Nanobody variants against a bacterial OsmC family peroxiredoxin

Target, OsmC family peroxiredoxin: MPDVRVDLHWTGTGLEFEGGPSGGVRVRLDGNSRSAISPIQAMLLSLVGCTAADIVDILTKMRVPLDGLEVVAEGDRAPEPPRRFVRIRLVYRVHVPEDARAKVERAVALSHEKYCSVLHTLRPDVVIETAIELVP

Starting nanobody, numbered sequentially along the chain: QVQLVESGGGLVQSGDSLRLSCTASGRITSFLVIGWYRQAPGKRRELVADIFVDGITDYADSVKGRFTISRDNTKDTVYLQMNSLKPEDTAVYYCNADRPKVRGEYWGKGTQVTVSS

Modelled complex:
């Protein structure tokens, strides 16, 4: 039995698809990025969603008063097909007191080094650049 | 699933030391954090000390300098060394462990520590 299963169907229009886990929330993809996010954008979003979930969980367990979290990810792609990501820059904007910097840095490090399955699924030669901005 | 078993509690006099142990039925390295809480009669449960998977520790202000948390991954055991015990340290001490992104934490049944004046 697989740990994770999703399905996807073509809508019949353009490069538009709908899918998700059985009995779960459905999402739309658009290969042209017109009516929905593209598959490559969805991959990047899944990366930041995974790290963000780790960070919220870890900071909560560290008893850090977390008022908000925004993450921006920017990816550079190879110029030739398959045009995979070669560099991804992550900027975490973390709404915490100024004295929480060390704990935020620990939470990001624990996510990147140990817990983020999406990050560890990427090719190991993808360059990951990280910046952390505290917003008191 | 995983069980946490505390030991080492007892009755001691003010100024004495005790060492509590919390042994897990599984690998303690699977937890993000393992620690000790205590609850005195009529009070709410409070954090005493915890240790994260990366070895970093936190302590309640009331026990800093007197208590030390440590772990032995080969024995799947976390220790709380309690020195210079005071009557106000009297409580049931519970082992607690939490996994990343999993709802629900694990609790031991607790061990009584009583410090007489």
């Amino acid at each position: 039995m697989p740990d994770v299963r999703v399905d996807l169907h073509w809508t019949g229009t353009g490069l538009e698809f709908e899918g998700g886990p059985s009995g779960g929330v459905r999402v739309r993809l658009d290969g042209n990025s017109r009516s929905a996010i593209s598959p490559i954008q969805a991959m990047l979003l899944s990366l930041v969603g995974c790290t963000a979930a780790d960070i919220v969980d870890i900071l909560t367990k560290m008893r850090v008063p977390l008022d908000g979290l925004e993450v921006v990810a920017e990816g550079d792609r190879a110029p030739e097909p398959p045009r995979r990501f070669v560099r991804i820059r992550l900027v975490y904007r973390v709404h915490v007191p100024e004295d929480a910097r060390a704990k935020v840095e620990r939470a990001v490090a624990l996510s990147h080094e140990k817990y983020c399955s999406v990050l560890h699924t990427l090719r190991p030669d993808v360059v990951i650049e990280t910046a952390i901005e505290l917003v008191p | 699933q995983v069980q946490l078993v505390e030991s080492g509690g007892g009755l001691v006099q003010s100024g004495d030391s005790l060492r509590l142990s919390c042994t897990a039925s599984g690998r303690i390295t699977s937890f993000l954090v393992i620690g000790w809480y205590r609850q005195a009669p009529g009070k709410r449960r409070e954090l005493v000390a915890d240790i994260f998977v990366d070895g970093i520790t936190d302590y309640a202000d009331s026990v800093k300098g007197r208590f030390t948390i440590s772990r032995d991954n080969t024995k799947d055991t976390v220790y709380l060394q309690m020195n210079s015990l005071k009557p106000e340290d009297t409580a049931v001490y519970y082992c607690n462990a939490d996994r990343p992104k999993v709802r629900g934490e694990y609790w031991g049944k607790g061990t009584q520590v009583t410090v007489s004046s």

All structures and effects of sequence changes described here are computed predictions, not measurements.

1. With asparagine in place of the binder's Asp50 and isoleucine in place of Val102, predicted affinity falls sharply. Asp50, in CDR2, forms a salt bridge with target Arg63, while Val102, in CDR3, only grazes target Lys61. The variant has no reliable pose, but losing the charge opposite Arg63 is a plausible cause. The starting sequence remains the best design so far.

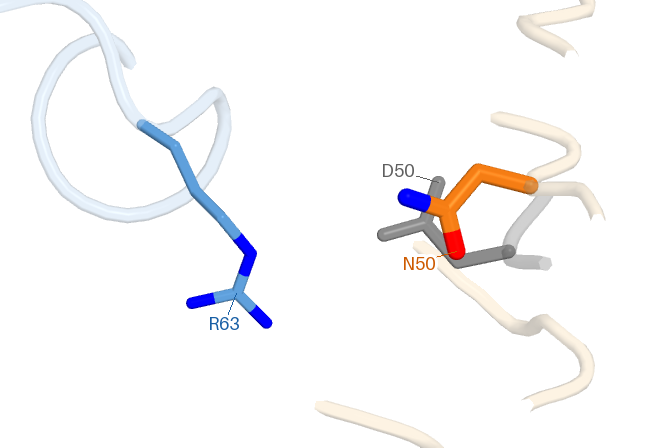
Asparagine in place of Asp50 near target Arg63, with the old side chain gray, the new one orange and target residues blue. These views use one predicted model apiece and draw its polar contacts as dashes; the text counts only contacts that most of the models share.

2. Isoleucine in place of Val53 and tryptophan in place of Pro100 give a lower predicted affinity. Both original residues rest against target Tyr115, and Val53 also meets target Lys114. Larger side chains may crowd this patch, though the pose is too uncertain to tell. Neither is kept.

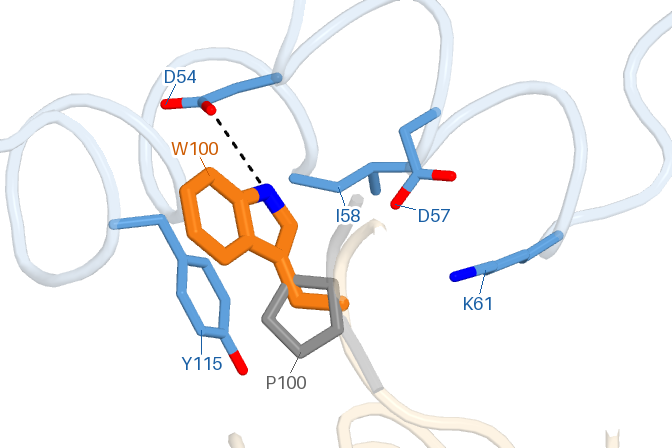
Tryptophan in place of Pro100, with target Asp54, Asp57, Ile58, Lys61 and Tyr115.

3. A variant with serine in place of Asp50 and glycine in place of Pro100 is expected to be a weaker binder. The salt bridge to target Arg63 disappears, and Gly100 has no side chain to lay against target Tyr115. Binder Leu32 and Arg99 also lose their contacts with target Lys61. A new backbone hydrogen bond from binder Tyr59 to Arg63 apparently cannot compensate, and the variant is dropped.

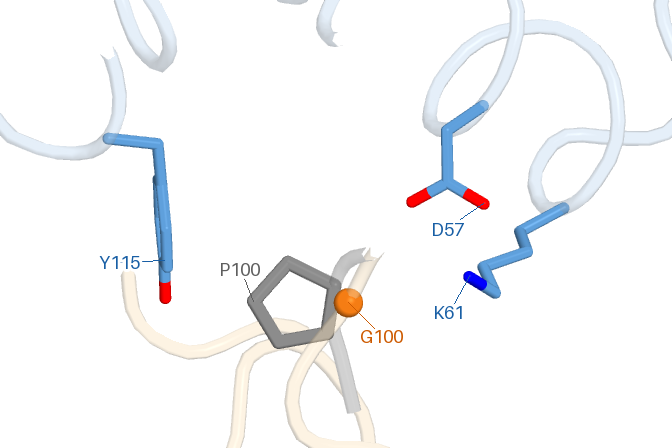
Glycine in place of Pro100, with target Asp57, Lys61 and Tyr115.

4. With valine in place of Ile56 and arginine in place of Lys101, predicted affinity rises. Val56 packs against target Arg106 as isoleucine does. Arg101 keeps lysine's packing on target Ala53, Asp54 and Asp57, its salt bridge to that Asp54 and its backbone hydrogen bond with Asp57. It adds a hydrogen bond to the backbone of target Cys50, so the broader guanidinium group may help, although the two replacements are not separated. This becomes the best design so far.

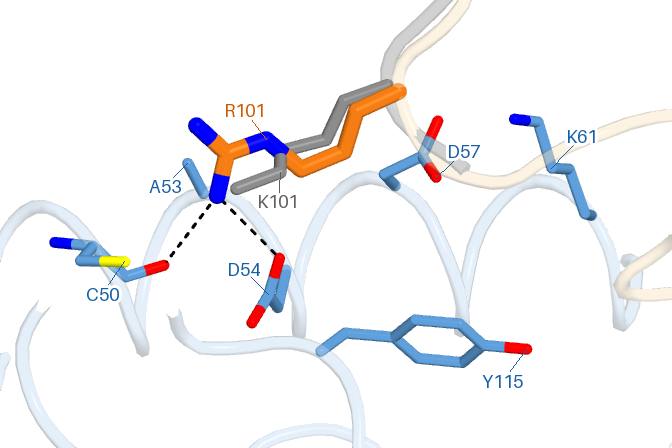
Arginine in place of Lys101, with target Cys50, Ala53, Asp54, Asp57, Lys61 and Tyr115.

5. Leucine in place of both Phe52 and Pro100 leaves predicted affinity about the same. Leu52 preserves the hydrophobic contact with target Met62, and Leu100 reaches beyond target Tyr115 to Asp54, Asp57 and Ile58. A gain at 100 could be masking a cost at 52, or both could be neutral. Neither is carried forward.

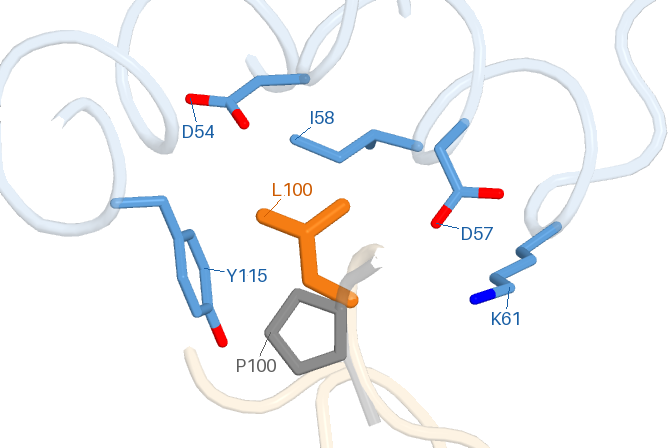
Leucine in place of Pro100, with target Asp54, Asp57, Ile58, Lys61 and Tyr115.

6. Predicted affinity is higher with leucine in place of Phe31 and isoleucine in place of Pro100. In CDR1, Phe31 has no stable contact, and Leu31 only brushes target Tyr115. Ile100 extends proline's contact with Tyr115 to target Asp57 and Ile58, while binder Val53 picks up packing on target Lys114 and Tyr115. Fuller coverage of this largely hydrophobic patch is a likely explanation. Both replacements join the best design so far.

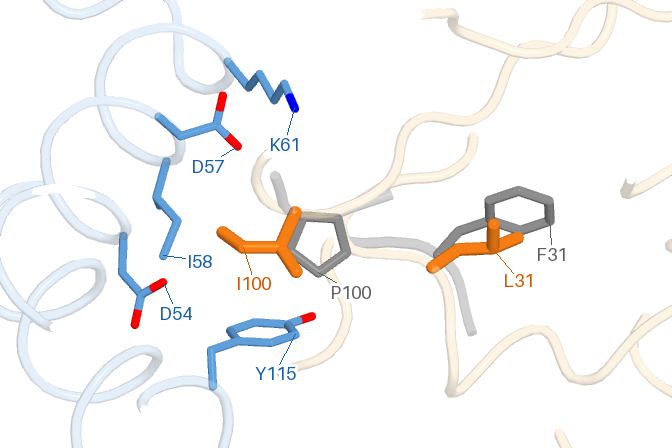
Isoleucine in place of Pro100 and leucine in place of Phe31, with target Asp57, Ile58 and Tyr115 among the residues drawn.

7. Phenylalanine in place of Arg99 and proline in place of Ile100 lower predicted affinity greatly. Phe99 retains the backbone hydrogen bond with target Lys61, but Pro100 contacts only target Tyr115, and binder Arg101 stops packing on target Asp54 and Asp57. Either replacement could be loosening CDR3, and both are discarded.

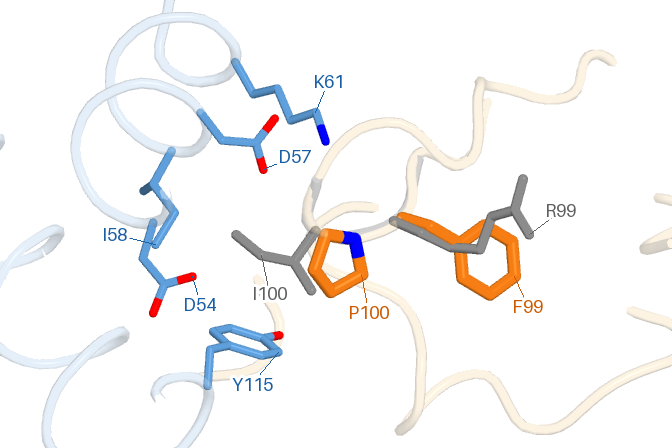
Proline in place of Ile100 and phenylalanine in place of Arg99, with target Asp54, Asp57, Ile58, Lys61 and Tyr115.

8. With glutamate in place of Asp58 and proline in place of Gly104, predicted affinity is essentially unchanged. The longer Glu58 keeps aspartate's salt bridge with target Arg63 and adds one with target Lys103. Position 104 makes no lasting contact either way. The extra ion pair brings no evident benefit in this combination, so the variant is set aside.

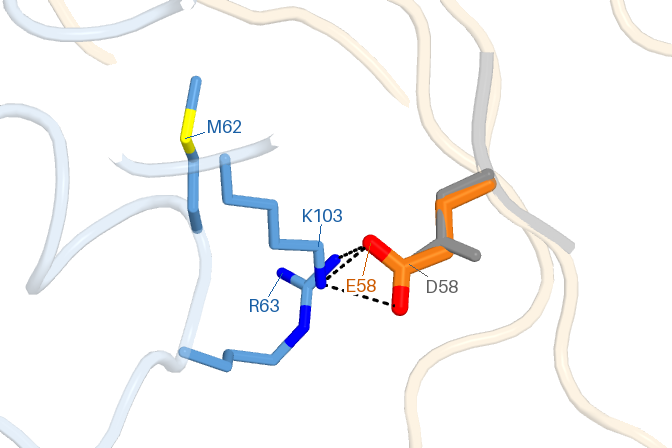
Glutamate in place of Asp58, with target Met62, Arg63 and Lys103.

9. Phenylalanine in place of Leu31 and leucine in place of Arg101 make little difference to predicted affinity. Position 31 still only skims target Tyr115. Leu101 gives up the salt bridge and packing with target Asp54, but keeps the packing on target Ala53 and Asp57 and the backbone hydrogen bond. This suggests that bulk and backbone placement can suffice here without a charge. Leu31 and Arg101 stay.

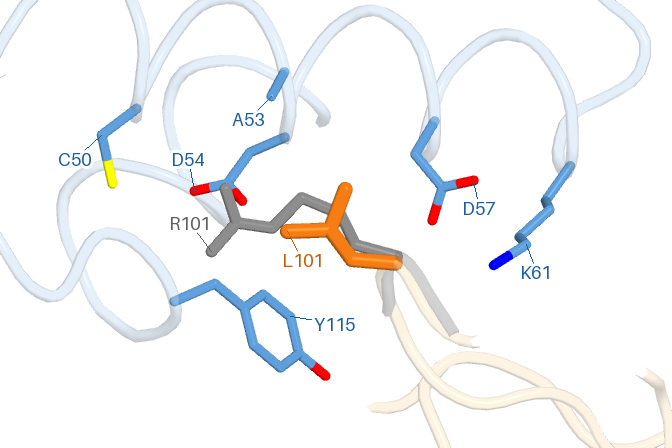
Leucine in place of Arg101, with target Cys50, Ala53, Asp54, Asp57, Lys61 and Tyr115.

10. Aspartate in place of Phe52, together with alanine in place of Arg101, is expected to make a much weaker binder. No dependable pose emerges. Aspartate is a poor chemical match for target Met62, and alanine is probably too short to cover target Ala53, Asp54 and Asp57. Either could account for the loss, and neither is kept.

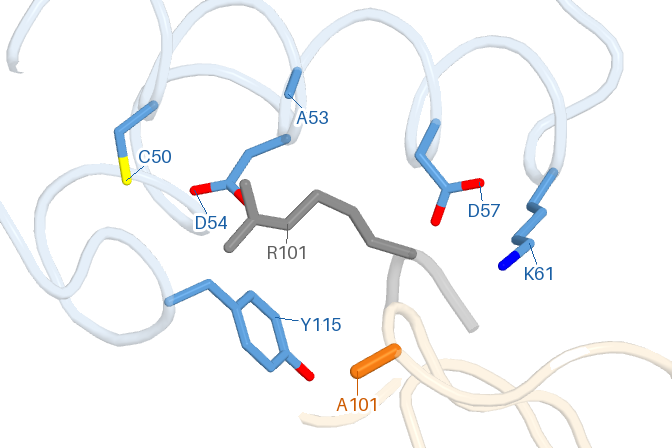
Alanine in place of Arg101, with the variant laid onto the earlier design's pose beside target Cys50, Ala53, Asp54, Asp57, Lys61 and Tyr115.

11. With valine in place of Leu32 and glycine in place of the binder's Asp54, predicted affinity falls steeply. The shorter Val32 keeps target Tyr115 but no longer reaches target Ile58 or Lys61. Gly54 loses a salt bridge with target Arg106 and packing on target Leu110, and binder Val53 slips off target Lys114. These losses seem to outweigh a new backbone hydrogen bond between binder Thr29 and Lys114. The variant is dropped.

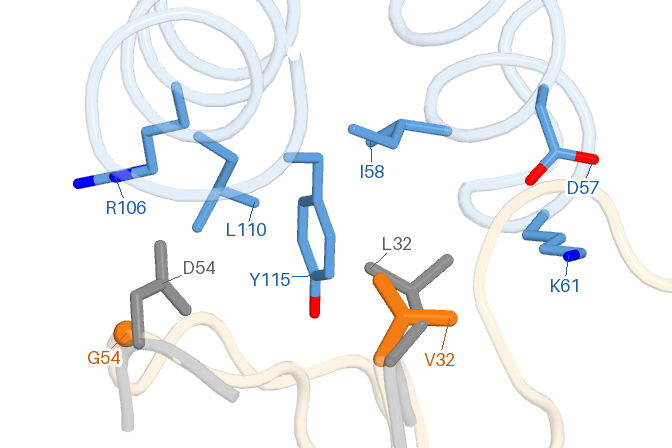
Valine in place of Leu32 and glycine in place of binder Asp54, with target Ile58, Lys61, Arg106, Leu110 and Tyr115 among the residues drawn.

12. The variant with glutamate in place of Asp58 and glycine in place of Asp98 is expected to be a stronger binder. Glu58 trades target Arg63 for Lys103 as its salt-bridge partner. Gly98 gives up aspartate's packing and salt bridge with target Lys61, but binder Val102 gains a backbone hydrogen bond with that lysine, while Ile100 loses contact with target Asp57. Since Glu58 brings no net gain in variant 8, glycine may be helping CDR3 settle, though it is never tested alone. This is now the best design so far.

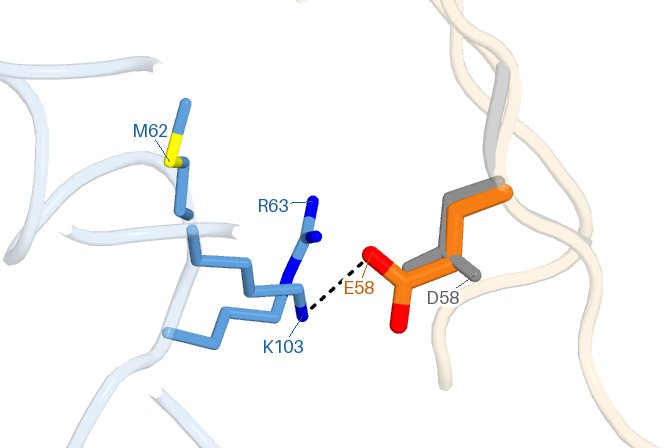
Glutamate in place of Asp58, with target Met62, Arg63 and Lys103.

13. Predicted affinity is far lower with arginine in place of Val56 and leucine in place of Ile100. Arg56 hardly touches target Arg106, against which valine packs. Leu100 adds target Asp54 and Asp57 to the contacts with Ile58 and Tyr115. As leucine is tolerated in variant 5, repulsion between the two arginines is the likelier cause. Both replacements are discarded.

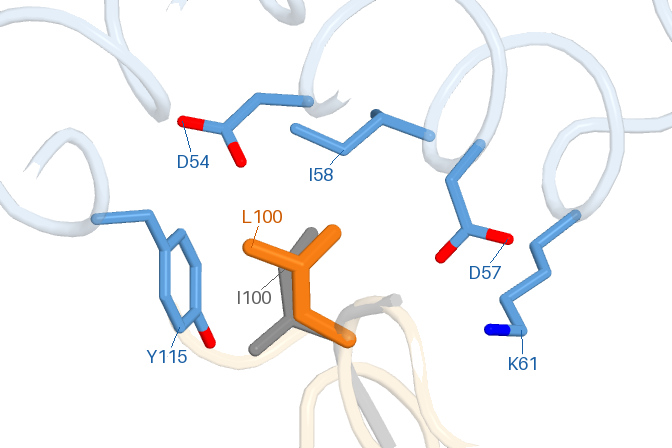
Leucine in place of Ile100, with target Asp54, Asp57, Ile58, Lys61 and Tyr115.

14. Glycine in place of Ser30 and methionine in place of Ile34 reduce predicted affinity. Neither CDR1 position holds a steady contact with the target before or after, so the contacts do not explain the result. The best design so far is unchanged.

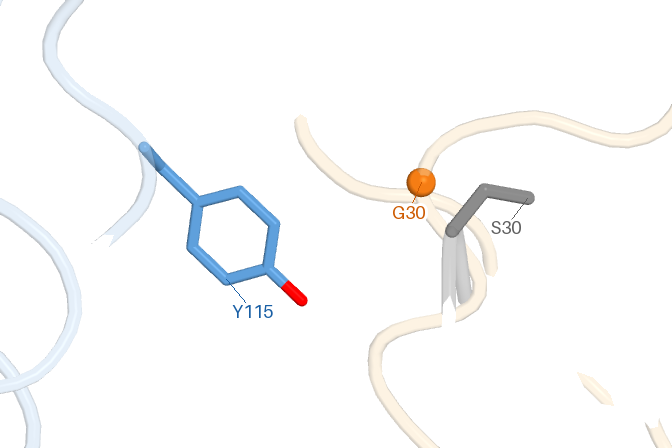
Glycine in place of Ser30 near target Tyr115, with the old binder laid onto the new pose.

15. With tyrosine in place of Phe52 and leucine in place of Gly98, predicted affinity falls. Tyr52 still lies against target Met62, Leu98 packs on target Lys61, and binder Ile100 regains target Asp57. However, framework Leu47 loses its contact with target Arg63. The added hydroxyl or the less flexible backbone at 98 may shift the fit, and the variant is not kept.

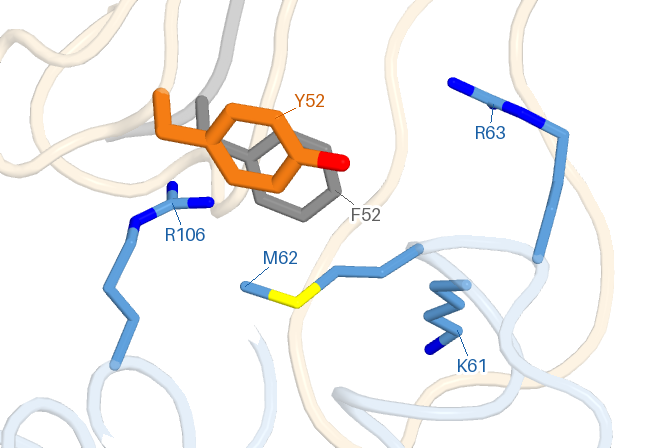
Tyrosine in place of Phe52, with target Lys61, Met62, Arg63 and Arg106.

16. Glutamate in place of the binder's Asp54 and leucine in place of Glu58 give a much lower predicted affinity. Glu54 keeps the contacts with target Arg106 and Leu110, whereas Leu58 exchanges the salt bridge with target Lys103 for packing on target Met62. Binder Phe52 gains target Lys61 and Ile100 gains target Asp57, but Val102 loses its backbone hydrogen bond with Lys61. The lost polar contacts may be responsible, though the longer acid at 54 could contribute. Neither replacement is kept.

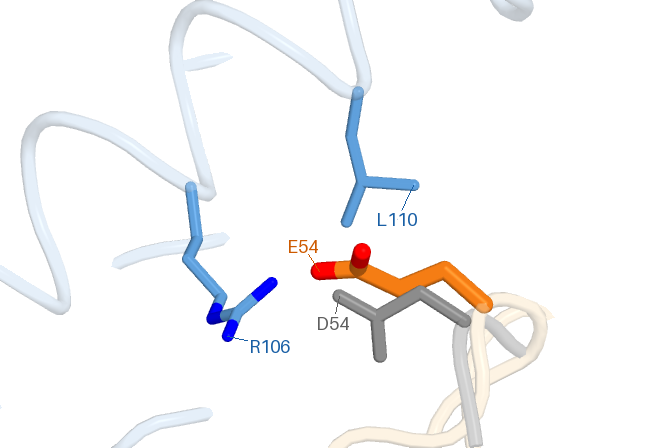
Glutamate in place of binder Asp54, with target Arg106 and Leu110.

The best design overall is variant 12, which carries Leu31, Val56, Glu58, Gly98, Ile100 and Arg101. Its interface is confidently modelled, and its predicted affinity is far higher than that of the starting nanobody.

Final sequence: QVQLVESGGGLVQSGDSLRLSCTASGRITSLLVIGWYRQAPGKRRELVADIFVDGVTEYADSVKGRFTISRDNTKDTVYLQMNSLKPEDTAVYYCNAGRIRVRGEYWGKGTQVTVSS

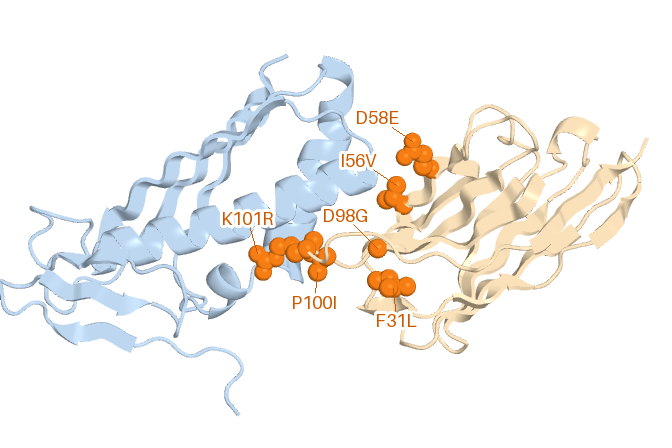
The whole final complex, with the target pale blue, the binder pale orange and the side chains that differ from the start as orange spheres.

Against this target, the predictions favor acidic CDR2 residues facing its positive charges: Asp50 opposite Arg63, Asp54 opposite Arg106 and Glu58 opposite Lys103. They also favor hydrophobic cover, with binder Leu32 and Ile100 on target Ile58 and Tyr115, Val53 on target Lys114 and Tyr115, Phe52 on target Met62, and Val56 and Leu47 on target Arg106 and Arg63, respectively. Binder position 101 suits a sizeable side chain over target Ala53 and Asp57, either arginine or, apparently, leucine. Glycine at 98 accompanies a CDR3 that holds target Lys61 through backbone hydrogen bonds at 99 and 102.

Because every replacement comes paired with another, the cautions are inferences. The predictions disfavor removing the CDR2 acids, placing a positive charge at 56 or an acid at 52, shortening the side chains at 32 or 101 to valine or alanine, respectively, and putting glycine or tryptophan at 100.